# Designing an antibody Fv against a Planctomycetota acylphosphatase

The target is an acylphosphatase from Planctomycetota: MVNSKLEKTAKHIIFIGRVQGIGFRFTALNIANRCQLTGLVRNLSDGSVEMIANGYPDDIDDCVRDIKESFAGYIRETRIEEITPKTEYKDFKITF

The starting Fv, with heavy (H:) and light (L:) chains each numbered sequentially: VH: QVQLQESGGGLVQPRGSLKLSCAASGFEFEYFTMNWVRQAPGKGLEWVARIRTKRRNYATYYADSVRDRFTISRDDSQSMLYLQMNNLKTEDTGIYYCVRSYSMYVFLYWGQGTTLTVSS VL: DIQLTQSPSSLAVSAGEKVTMNCKSSQNLYDDVLGENLLAWYRQKPGQSPKLLIYWGSTRHSGVPDRFTGSGSGTDFTLTISSVQAEDLAVYYCKQSRNLPTFGGGTKLEIK

Predicted complex (target, then binder):
Amino acid sequence: MVNSKLEKTAKHIIFIGRVQGIGFRFTALNIANRCQLTGLVRNLSDGSVEMIANGYPDDIDDCVRDIKESFAGYIRETRIEEITPKTEYKDFKITF
Amino acid sequence: QVQLQESGGGLVQPRGSLKLSCAASGFEFEYFTMNWVRQAPGKGLEWVARIRTKRRNYATYYADSVRDRFTISRDDSQSMLYLQMNNLKTEDTGIYYCVRSYSMYVFLYWGQGTTLTVSS
Amino acid sequence: DIQLTQSPSSLAVSAGEKVTMNCKSSQNLYDDVLGENLLAWYRQKPGQSPKLLIYWGSTRHSGVPDRFTGSGSGTDFTLTISSVQAEDLAVYYCKQSRNLPTFGGGTKLEIK
Repeated sequence: MVNSKLEKTAKHIIFIGRVQGIGFRFTALNIANRCQLTGLVRNLSDGSVEMIANGYPDDIDDCVRDIKESFAGYIRETRIEEITPKTEYKDFKITF
Repeated sequence: QVQLQESGGGLVQPRGSLKLSCAASGFEFEYFTMNWVRQAPGKGLEWVARIRTKRRNYATYYADSVRDRFTISRDDSQSMLYLQMNNLKTEDTGIYYCVRSYSMYVFLYWGQGTTLTVSS
Repeated sequence: DIQLTQSPSSLAVSAGEKVTMNCKSSQNLYDDVLGENLLAWYRQKPGQSPKLLIYWGSTRHSGVPDRFTGSGSGTDFTLTISSVQAEDLAVYYCKQSRNLPTFGGGTKLEIK
């Protein structure tokens, strides 16, 4: 069995604020790809944006920081939870 | 299992030079930020230097006490971390630990350390 | 440059007693990007390398006994050992990662 779970982790992230309709998901996709992450980003019905990010711990943290810097002033609150890595994600996608 | 093995410590005169090595195994070395931390005899811990991954262009960071005298580097193909130390001072004496972060913010795995003594 | 002040510098207690030690930071360690306090606790037993106990202020590293509790936020942090064991003889260091890392001066714990 490959021991990749010990090297990689995952985070579930909710971005709250004026985050829909401003190119947020496309910017998040580009940043996540530069950080070599897999997972998803999508709009939620309450106006927030959900992100699931799988990868190396440094890369996930860099991604979250870069997203928040790109949208400074639009994000009012960010909720972050470490979760069990999902191995079924092969890439990073915008989902609906 | 993660292993970090430092080597290259020894006795050096002030203003001398020495290069420390750290052999890493048991993990995907190229994807982790690496650090050096030192401890003077009978004293506390002092972070010395950090080197980021290839994705971050191997960016390096140094404590003010060693800036311009020490150079951190890595060889991802051989899973090696290095610390080139120049113009050594007696206050550089101590145990030097190779450290792998879990993320950039958490020092998870520490080697056994290698001892540098700078004495006239 | 963030300074960490640990107190007390040393203490001695009997096995089974509760120990509290403090780490005060010159600056707020809460990182609103990550939603975490960037403060960790390390234990260094005599003759050994440091080992991680607590990260993000209060998260216990895997395999650390639940008698170790990290608490506090912002500038004031506490490590508590609820029932000290003989093996807890060590120096305990806090470390911040809000800026380039710095360590506190350590708290030496002795067991009577």

Every structure and binding effect here is computed rather than measured.

## The heavy chain and the target's helix and loop

Do H:R52D and H:Y105D together make the binder–target association less stable?

Prediction: Yes, far less stable, and no reliable bound arrangement emerges. In the starting design, our first baseline, H:R52 in CDR-H2 forms a salt bridge with target D62, and H:Y105 in CDR-H3 hydrogen-bonds to target R65 (unprefixed residues are always the target's). An aspartate facing D62 could be repelled, but either change may be responsible.

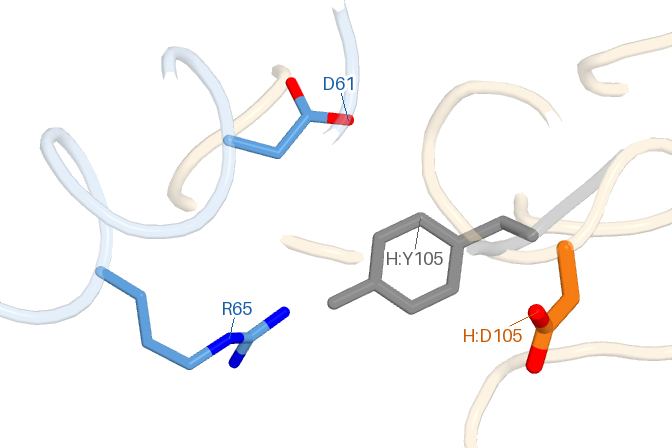
H:Y105D near D61 and R65, overlaid on the earlier design's pose, with the old side chain gray, the new one orange and target residues blue. Each close-up shows one of several predicted models, with close polar atoms joined by dashes; only those that persist from model to model count as bonds in the text.

What verdict would you give H:T33N for binding the target?

Prediction: Strongly unfavourable; binding goes far down. H:T33 in CDR-H1 hydrogen-bonds to D58 through both backbone and side chain. Asparagine can hydrogen-bond too, yet the variant finds no dependable placement. Threonine's compact, branched shape may matter here.

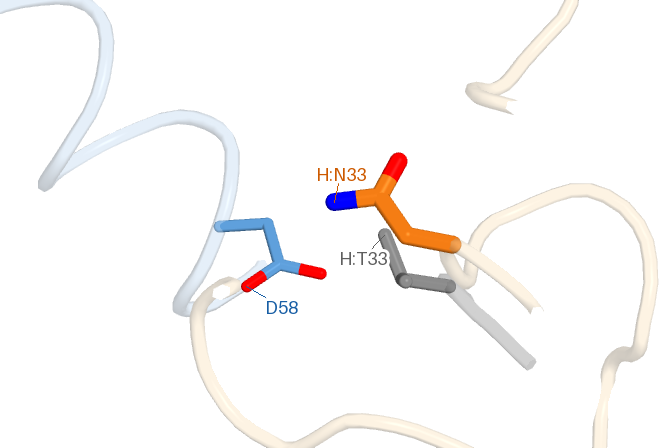
H:T33N beside target D58.

Suppose H:Y31L were introduced. What would happen to binding?

Prediction: It would probably weaken greatly. H:Y31 in CDR-H1 rests against Y56 in a target loop, whereas leucine only grazes Y56 and Q36. The binder shifts, losing the H:F32 contact with E7, the H:T33 backbone bond to D58 and the packing of H:R55 against D59. A flat ring seems to help seat this region.

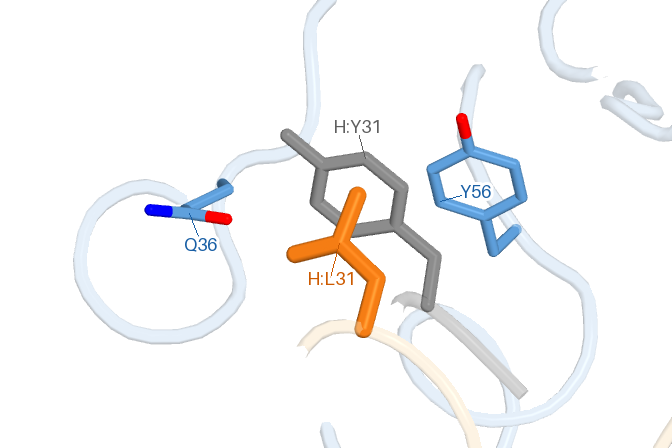
H:Y31L with target Q36 and Y56.

Is H:F32H with H:Y105Q favourable or unfavourable for binding?

Prediction: Unfavourable. H:F32 lies against E7 and Y56, and histidine trades that packing for a hydrogen bond to E7. Glutamine at H:105 loses the bond to R65. Elsewhere, H:R55 gains a hydrogen bond to Q36 but gives up its salt bridge with D62. The new polar contacts apparently fail to cover the losses.

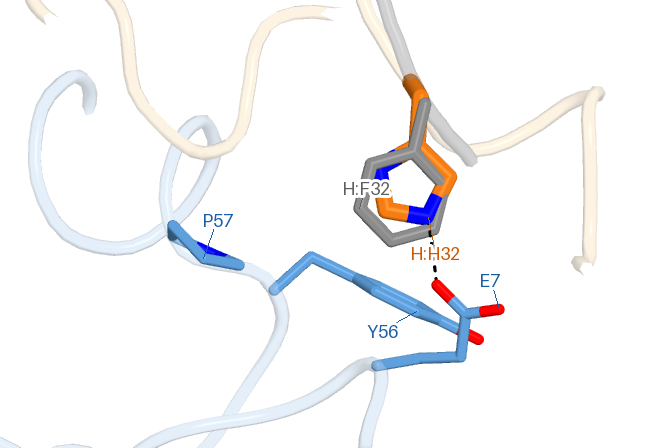
H:F32H with target E7, Y56 and P57.

Would you expect H:Y31W with H:R55Y to destabilise the complex?

Prediction: Yes, the complex is likely destabilised severely, with no trustworthy binding geometry. H:R55 in CDR-H2 normally lies along C35 and Q36 and pairs with D59 and D62, and tyrosine cannot supply its charge. Tryptophan may also be too bulky beside Y56, though the two effects cannot be separated.

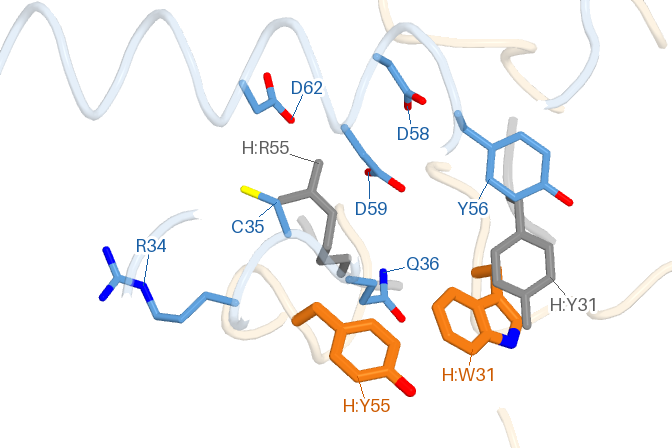
H:R55Y and H:Y31W around target Q36, Y56, D59 and D62.

## Around D58, D62 and R65

Do H:M104Q and L:L38F together make the association less stable?

Prediction: No, it becomes more stable. Glutamine at H:104 in CDR-H3 keeps methionine's backbone hydrogen bond to D58. In CDR-L1, L:L38 has no lasting target contact, while phenylalanine brushes R65. Nearby L:L34 gains packing against V64, although H:R55 loses some against D62. CDR-L1 may sit more snugly, but neither change can be credited alone. Both enter the baseline.

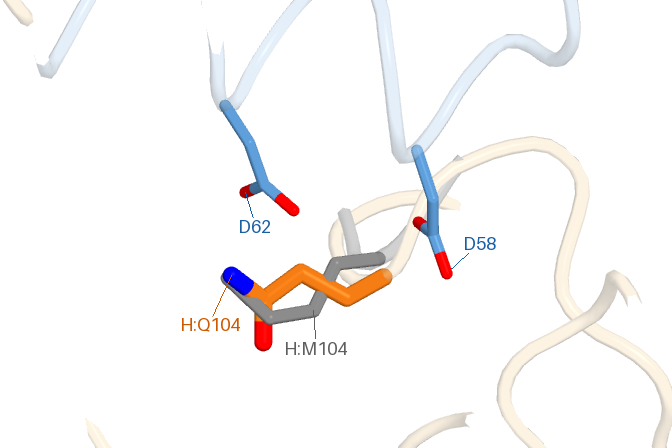
H:M104Q near target D58 and D62.

What verdict would you give H:Y31H with H:R56L?

Prediction: Neutral; binding is about flat. Histidine preserves the packing against Y56. In CDR-H2, leucine gives up the salt bridges of H:R56 to D62 and D66, and H:R100 loses its own to E7, while H:R55 settles back against D62. These lost charge pairs appear dispensable or compensated. The baseline stays.

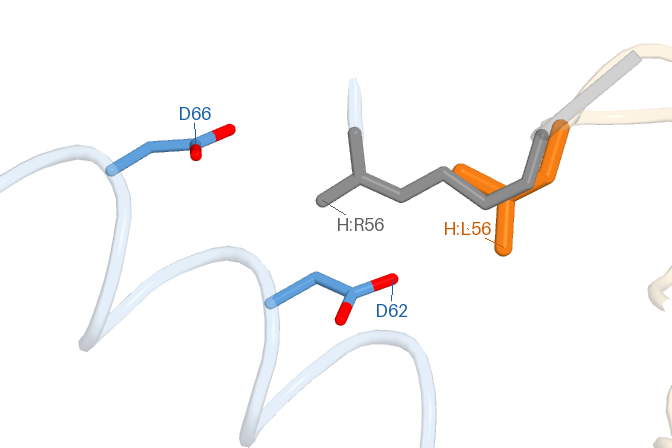
H:R56L with target D62 and D66.

Suppose H:Y31H were introduced with H:V106I. What would happen to binding?

Prediction: It would likely improve. Histidine again rests on Y56, and neither valine nor isoleucine at H:106 in CDR-H3 steadily touches the target. H:R55 regains packing against D62, while H:R56 loosens from D62 and D66 and H:R100 parts from E7. The contacts do not explain the gain; isoleucine might support the loop from within. Both changes join the baseline.

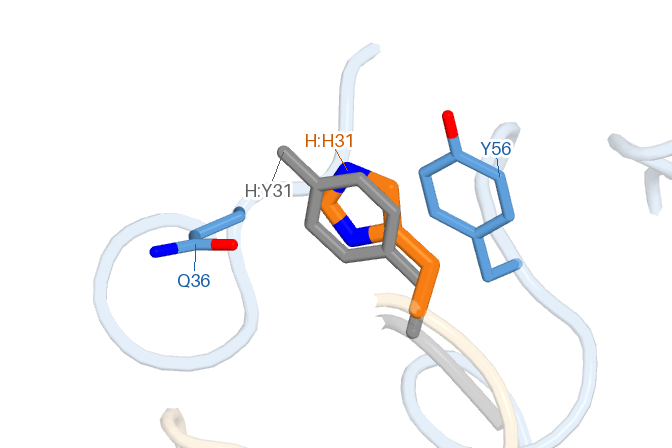
H:Y31H beside target Q36 and Y56.

State whether H:R56L alone is favourable or unfavourable on this baseline.

Prediction: Neither; it looks neutral. Arginine here only skims D62, and leucine does the same, which suggests that this position contributes little. The baseline keeps H:R56.

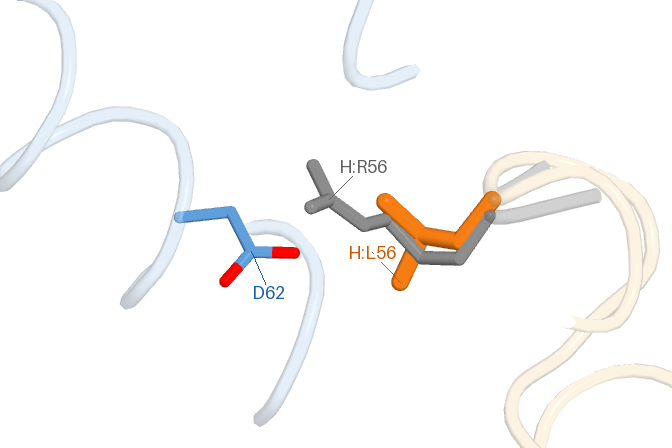
H:R56L next to target D62.

Would you expect L:V33T with the reversion L:F38L to destabilise the complex?

Prediction: Yes, the complex is likely destabilised. L:V33 in CDR-L1 nestles against V64, R65 and K68. Threonine keeps those contacts but loses the backbone hydrogen bond to K68. Leucine at L:38 no longer reaches R65, and L:L34 loses V64. This fits a helix face that prefers nonpolar cover, without showing which change costs more.

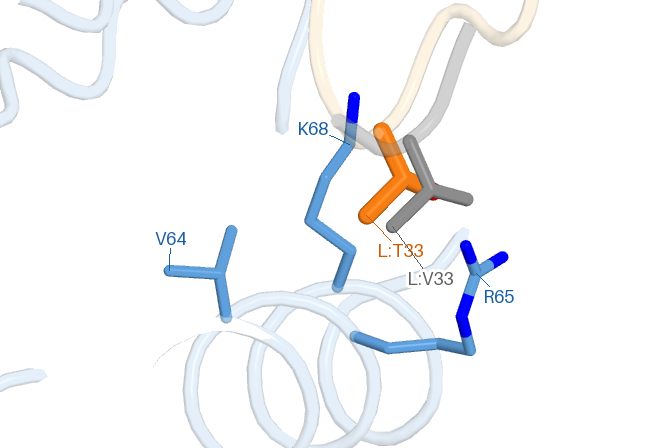
L:V33T against target V64, R65 and K68.

## The heavy-chain loops and their light-chain neighbours

Do H:Y102E and L:D32T together make the association less stable?

Prediction: Yes, far less stable. H:Y102 in CDR-H3 lies on P57 and hydrogen-bonds to the strand residues T9 and E82. Glutamate loses those bonds, scarcely reaches P57 and may be repelled by E82. H:S103 also leaves P57. Threonine at L:32 in CDR-L1 retains the backbone bond to K68, so H:Y102E is the likelier cause.

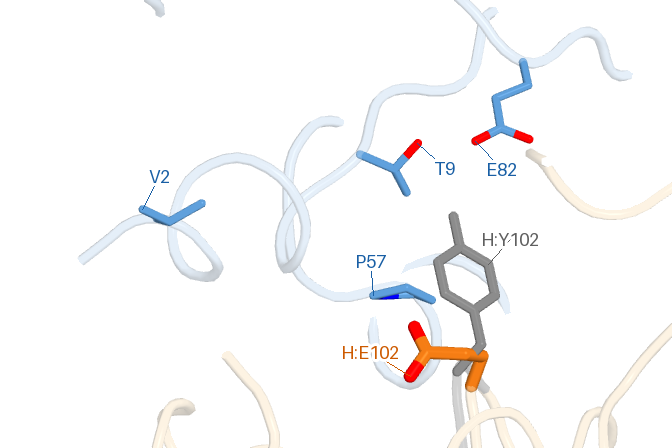
H:Y102E with target T9, P57 and E82.

What verdict would you give H:R55H with H:S103L?

Prediction: Strongly unfavourable; binding goes far down. Histidine replaces the salt bridges to D59 and D62 with hydrogen bonds. Leucine at H:103 in CDR-H3 keeps serine's contact with P57 and adds D61 and a backbone bond to D58. However, H:R52 loses its salt bridge with D58, H:F32 leaves Y56 and H:Y102 loses E82. Lost charge, crowding or both may outweigh the new contacts.

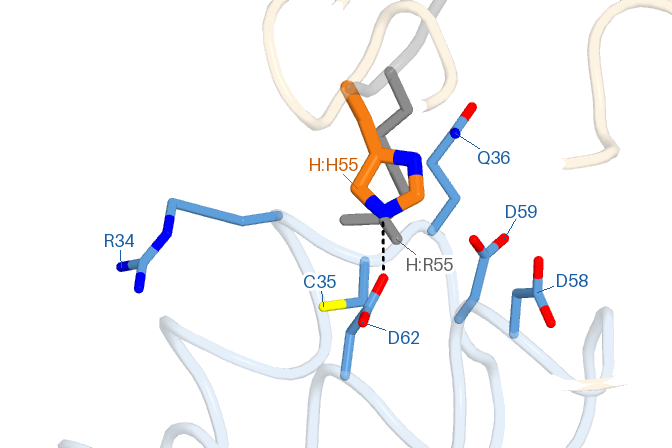
H:R55H among target C35, Q36, D59 and D62.

Suppose H:F32D and H:Y105K were introduced. What would happen to binding?

Prediction: It would probably weaken greatly, and no convincing bound position is found. The ring against E7 and Y56 disappears, as does tyrosine's hydrogen bond to R65. Each replacement could face a like charge: aspartate near E7, lysine near R65.

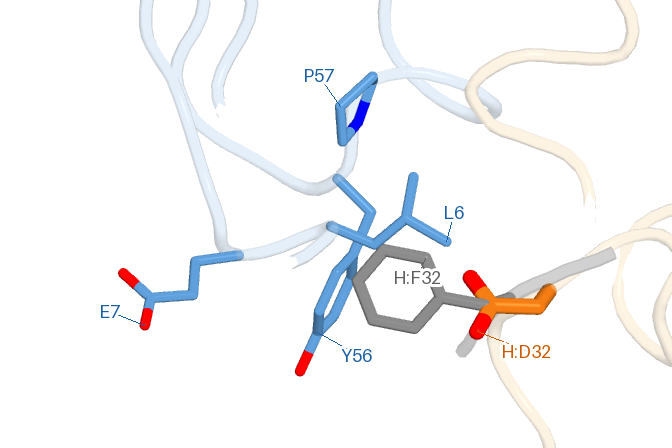
H:F32D near target E7, Y56 and P57.

Is H:R52I with L:S62Y favourable or unfavourable?

Prediction: Strongly unfavourable. In this baseline H:R52 pairs with both D58 and D62, while isoleucine makes no lasting contact. Tyrosine at L:62 in CDR-L2 brushes V2, N3 and S4, which serine does not reach. Packing against Y56, Q36 and P57 also thins. Leaving the aspartates without this partner is a plausible cause, though it is not tested alone.

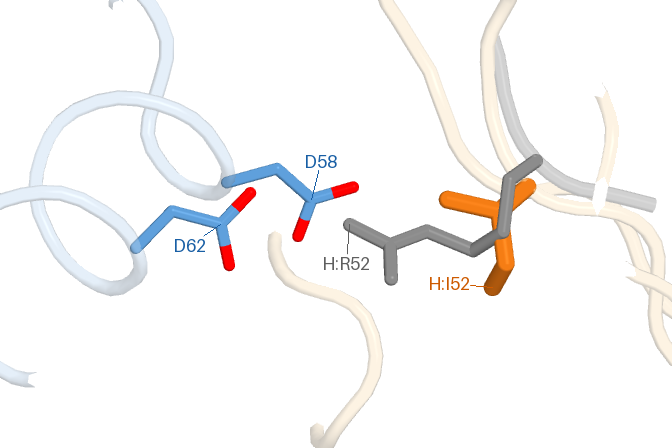
H:R52I facing target D58 and D62.

Would you expect H:T33K with H:R55W to destabilise the complex?

Prediction: Yes, the complex is likely destabilised severely. Despite its complementary charge, lysine merely leans on D58, losing threonine's hydrogen bond. Tryptophan retains only Q36 among the partners of H:R55. H:E28 also leaves E7, and salt bridges gained by H:R56 and H:R100 apparently cannot compensate.

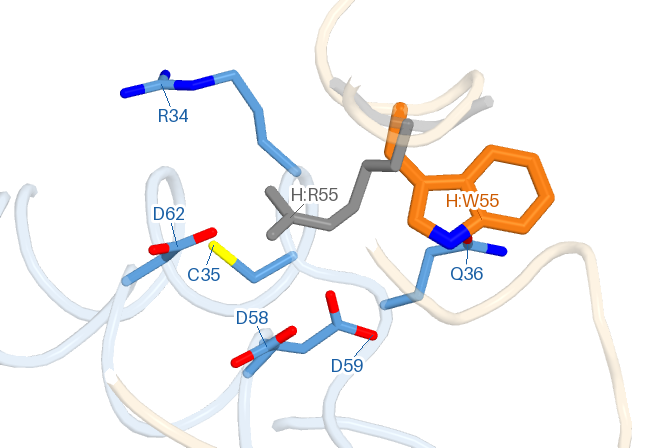
H:R55W near target Q36, D59 and D62.

Do H:T33V and L:Y55F together make the association less stable?

Prediction: No, stability is about the same. Valine packs against D58 instead of hydrogen-bonding to it. In the light-chain framework, phenylalanine reaches V2, which tyrosine does not. H:R55 gains a salt bridge with D58, while H:Q104 loses its backbone bond there. Valine resembles threonine in outline, so shape may matter more than the hydroxyl, unless L:Y55F masks a cost. The baseline stays.

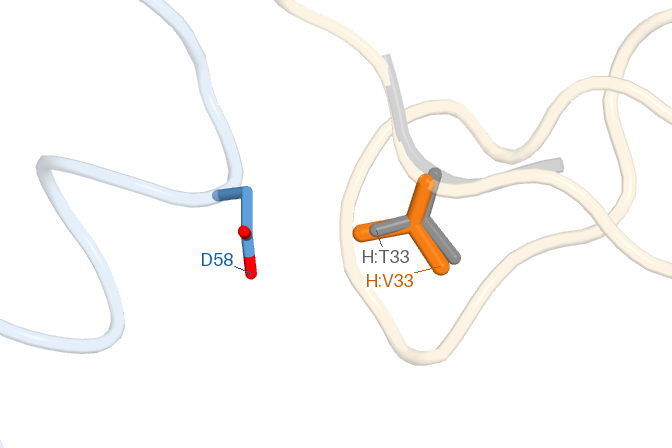
H:T33V beside target D58.

## CDR-L1 and the target's strand

What verdict would you give L:G35L?

Prediction: Favourable; binding goes up. Glycine has no side chain and no steady target contact here. Leucine reaches T78 and I80 on a target strand, probably burying additional nonpolar surface while the other contacts hold. This change is carried forward.

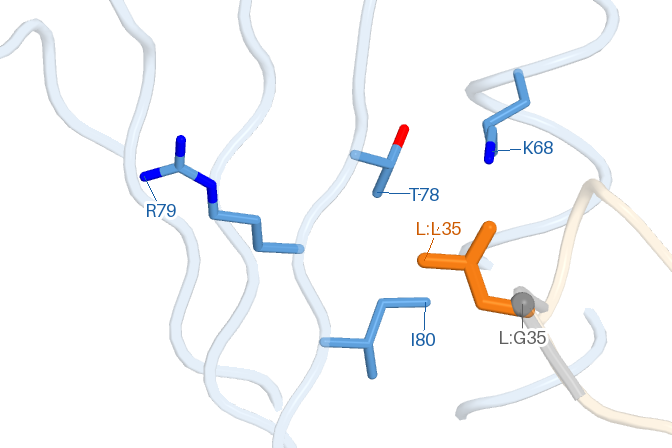
L:G35L with target K68, T78, R79 and I80.

## What this target wants from a binder

The best design carries H:Y31H, H:M104Q, H:V106I, L:G35L and L:L38F. Its interface is modelled with confidence, and it is predicted to bind far better than the starting Fv.

Its sequence is: VH: QVQLQESGGGLVQPRGSLKLSCAASGFEFEHFTMNWVRQAPGKGLEWVARIRTKRRNYATYYADSVRDRFTISRDDSQSMLYLQMNNLKTEDTGIYYCVRSYSQYIFLYWGQGTTLTVSS VL: DIQLTQSPSSLAVSAGEKVTMNCKSSQNLYDDVLLENFLAWYRQKPGQSPKLLIYWGSTRHSGVPDRFTGSGSGTDFTLTISSVQAEDLAVYYCKQSRNLPTFGGGTKLEIK

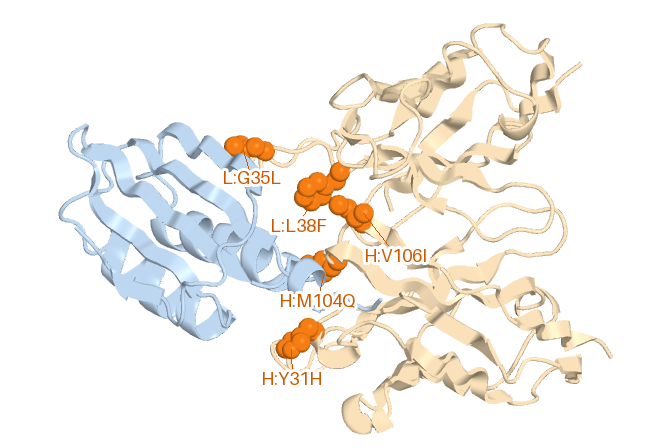
The final complex, with the target pale blue, the binder pale orange and side chains that differ from the start as orange spheres.

The predictions favour arginines at H:52 and H:55 against the acidic patch of D58, D59 and D62. Every variant replacing either fares far worse, though always alongside another change. H:R56 appears replaceable. Beside D58, H:33 suits a small branched residue, threonine or perhaps valine.

Around Y56 and P57, the predictions favour rings: tyrosine or histidine at H:31, phenylalanine at H:32, and tyrosine at H:102, whose hydroxyl reaches E82. Tyrosine at H:105 provides a partner for R65.

In CDR-L1, they favour nonpolar side chains at L:33 and L:34 over the helix around V64, and leucine at L:35 against T78 and I80, the only gain traced to a single change. H:Q104 with L:F38, and H:H31 with H:I106, earn their support as pairs.

The predictions argue against leucine at H:31, longer side chains at H:33, charges placed near like target charges, and trading the central arginines or rings for added contacts elsewhere.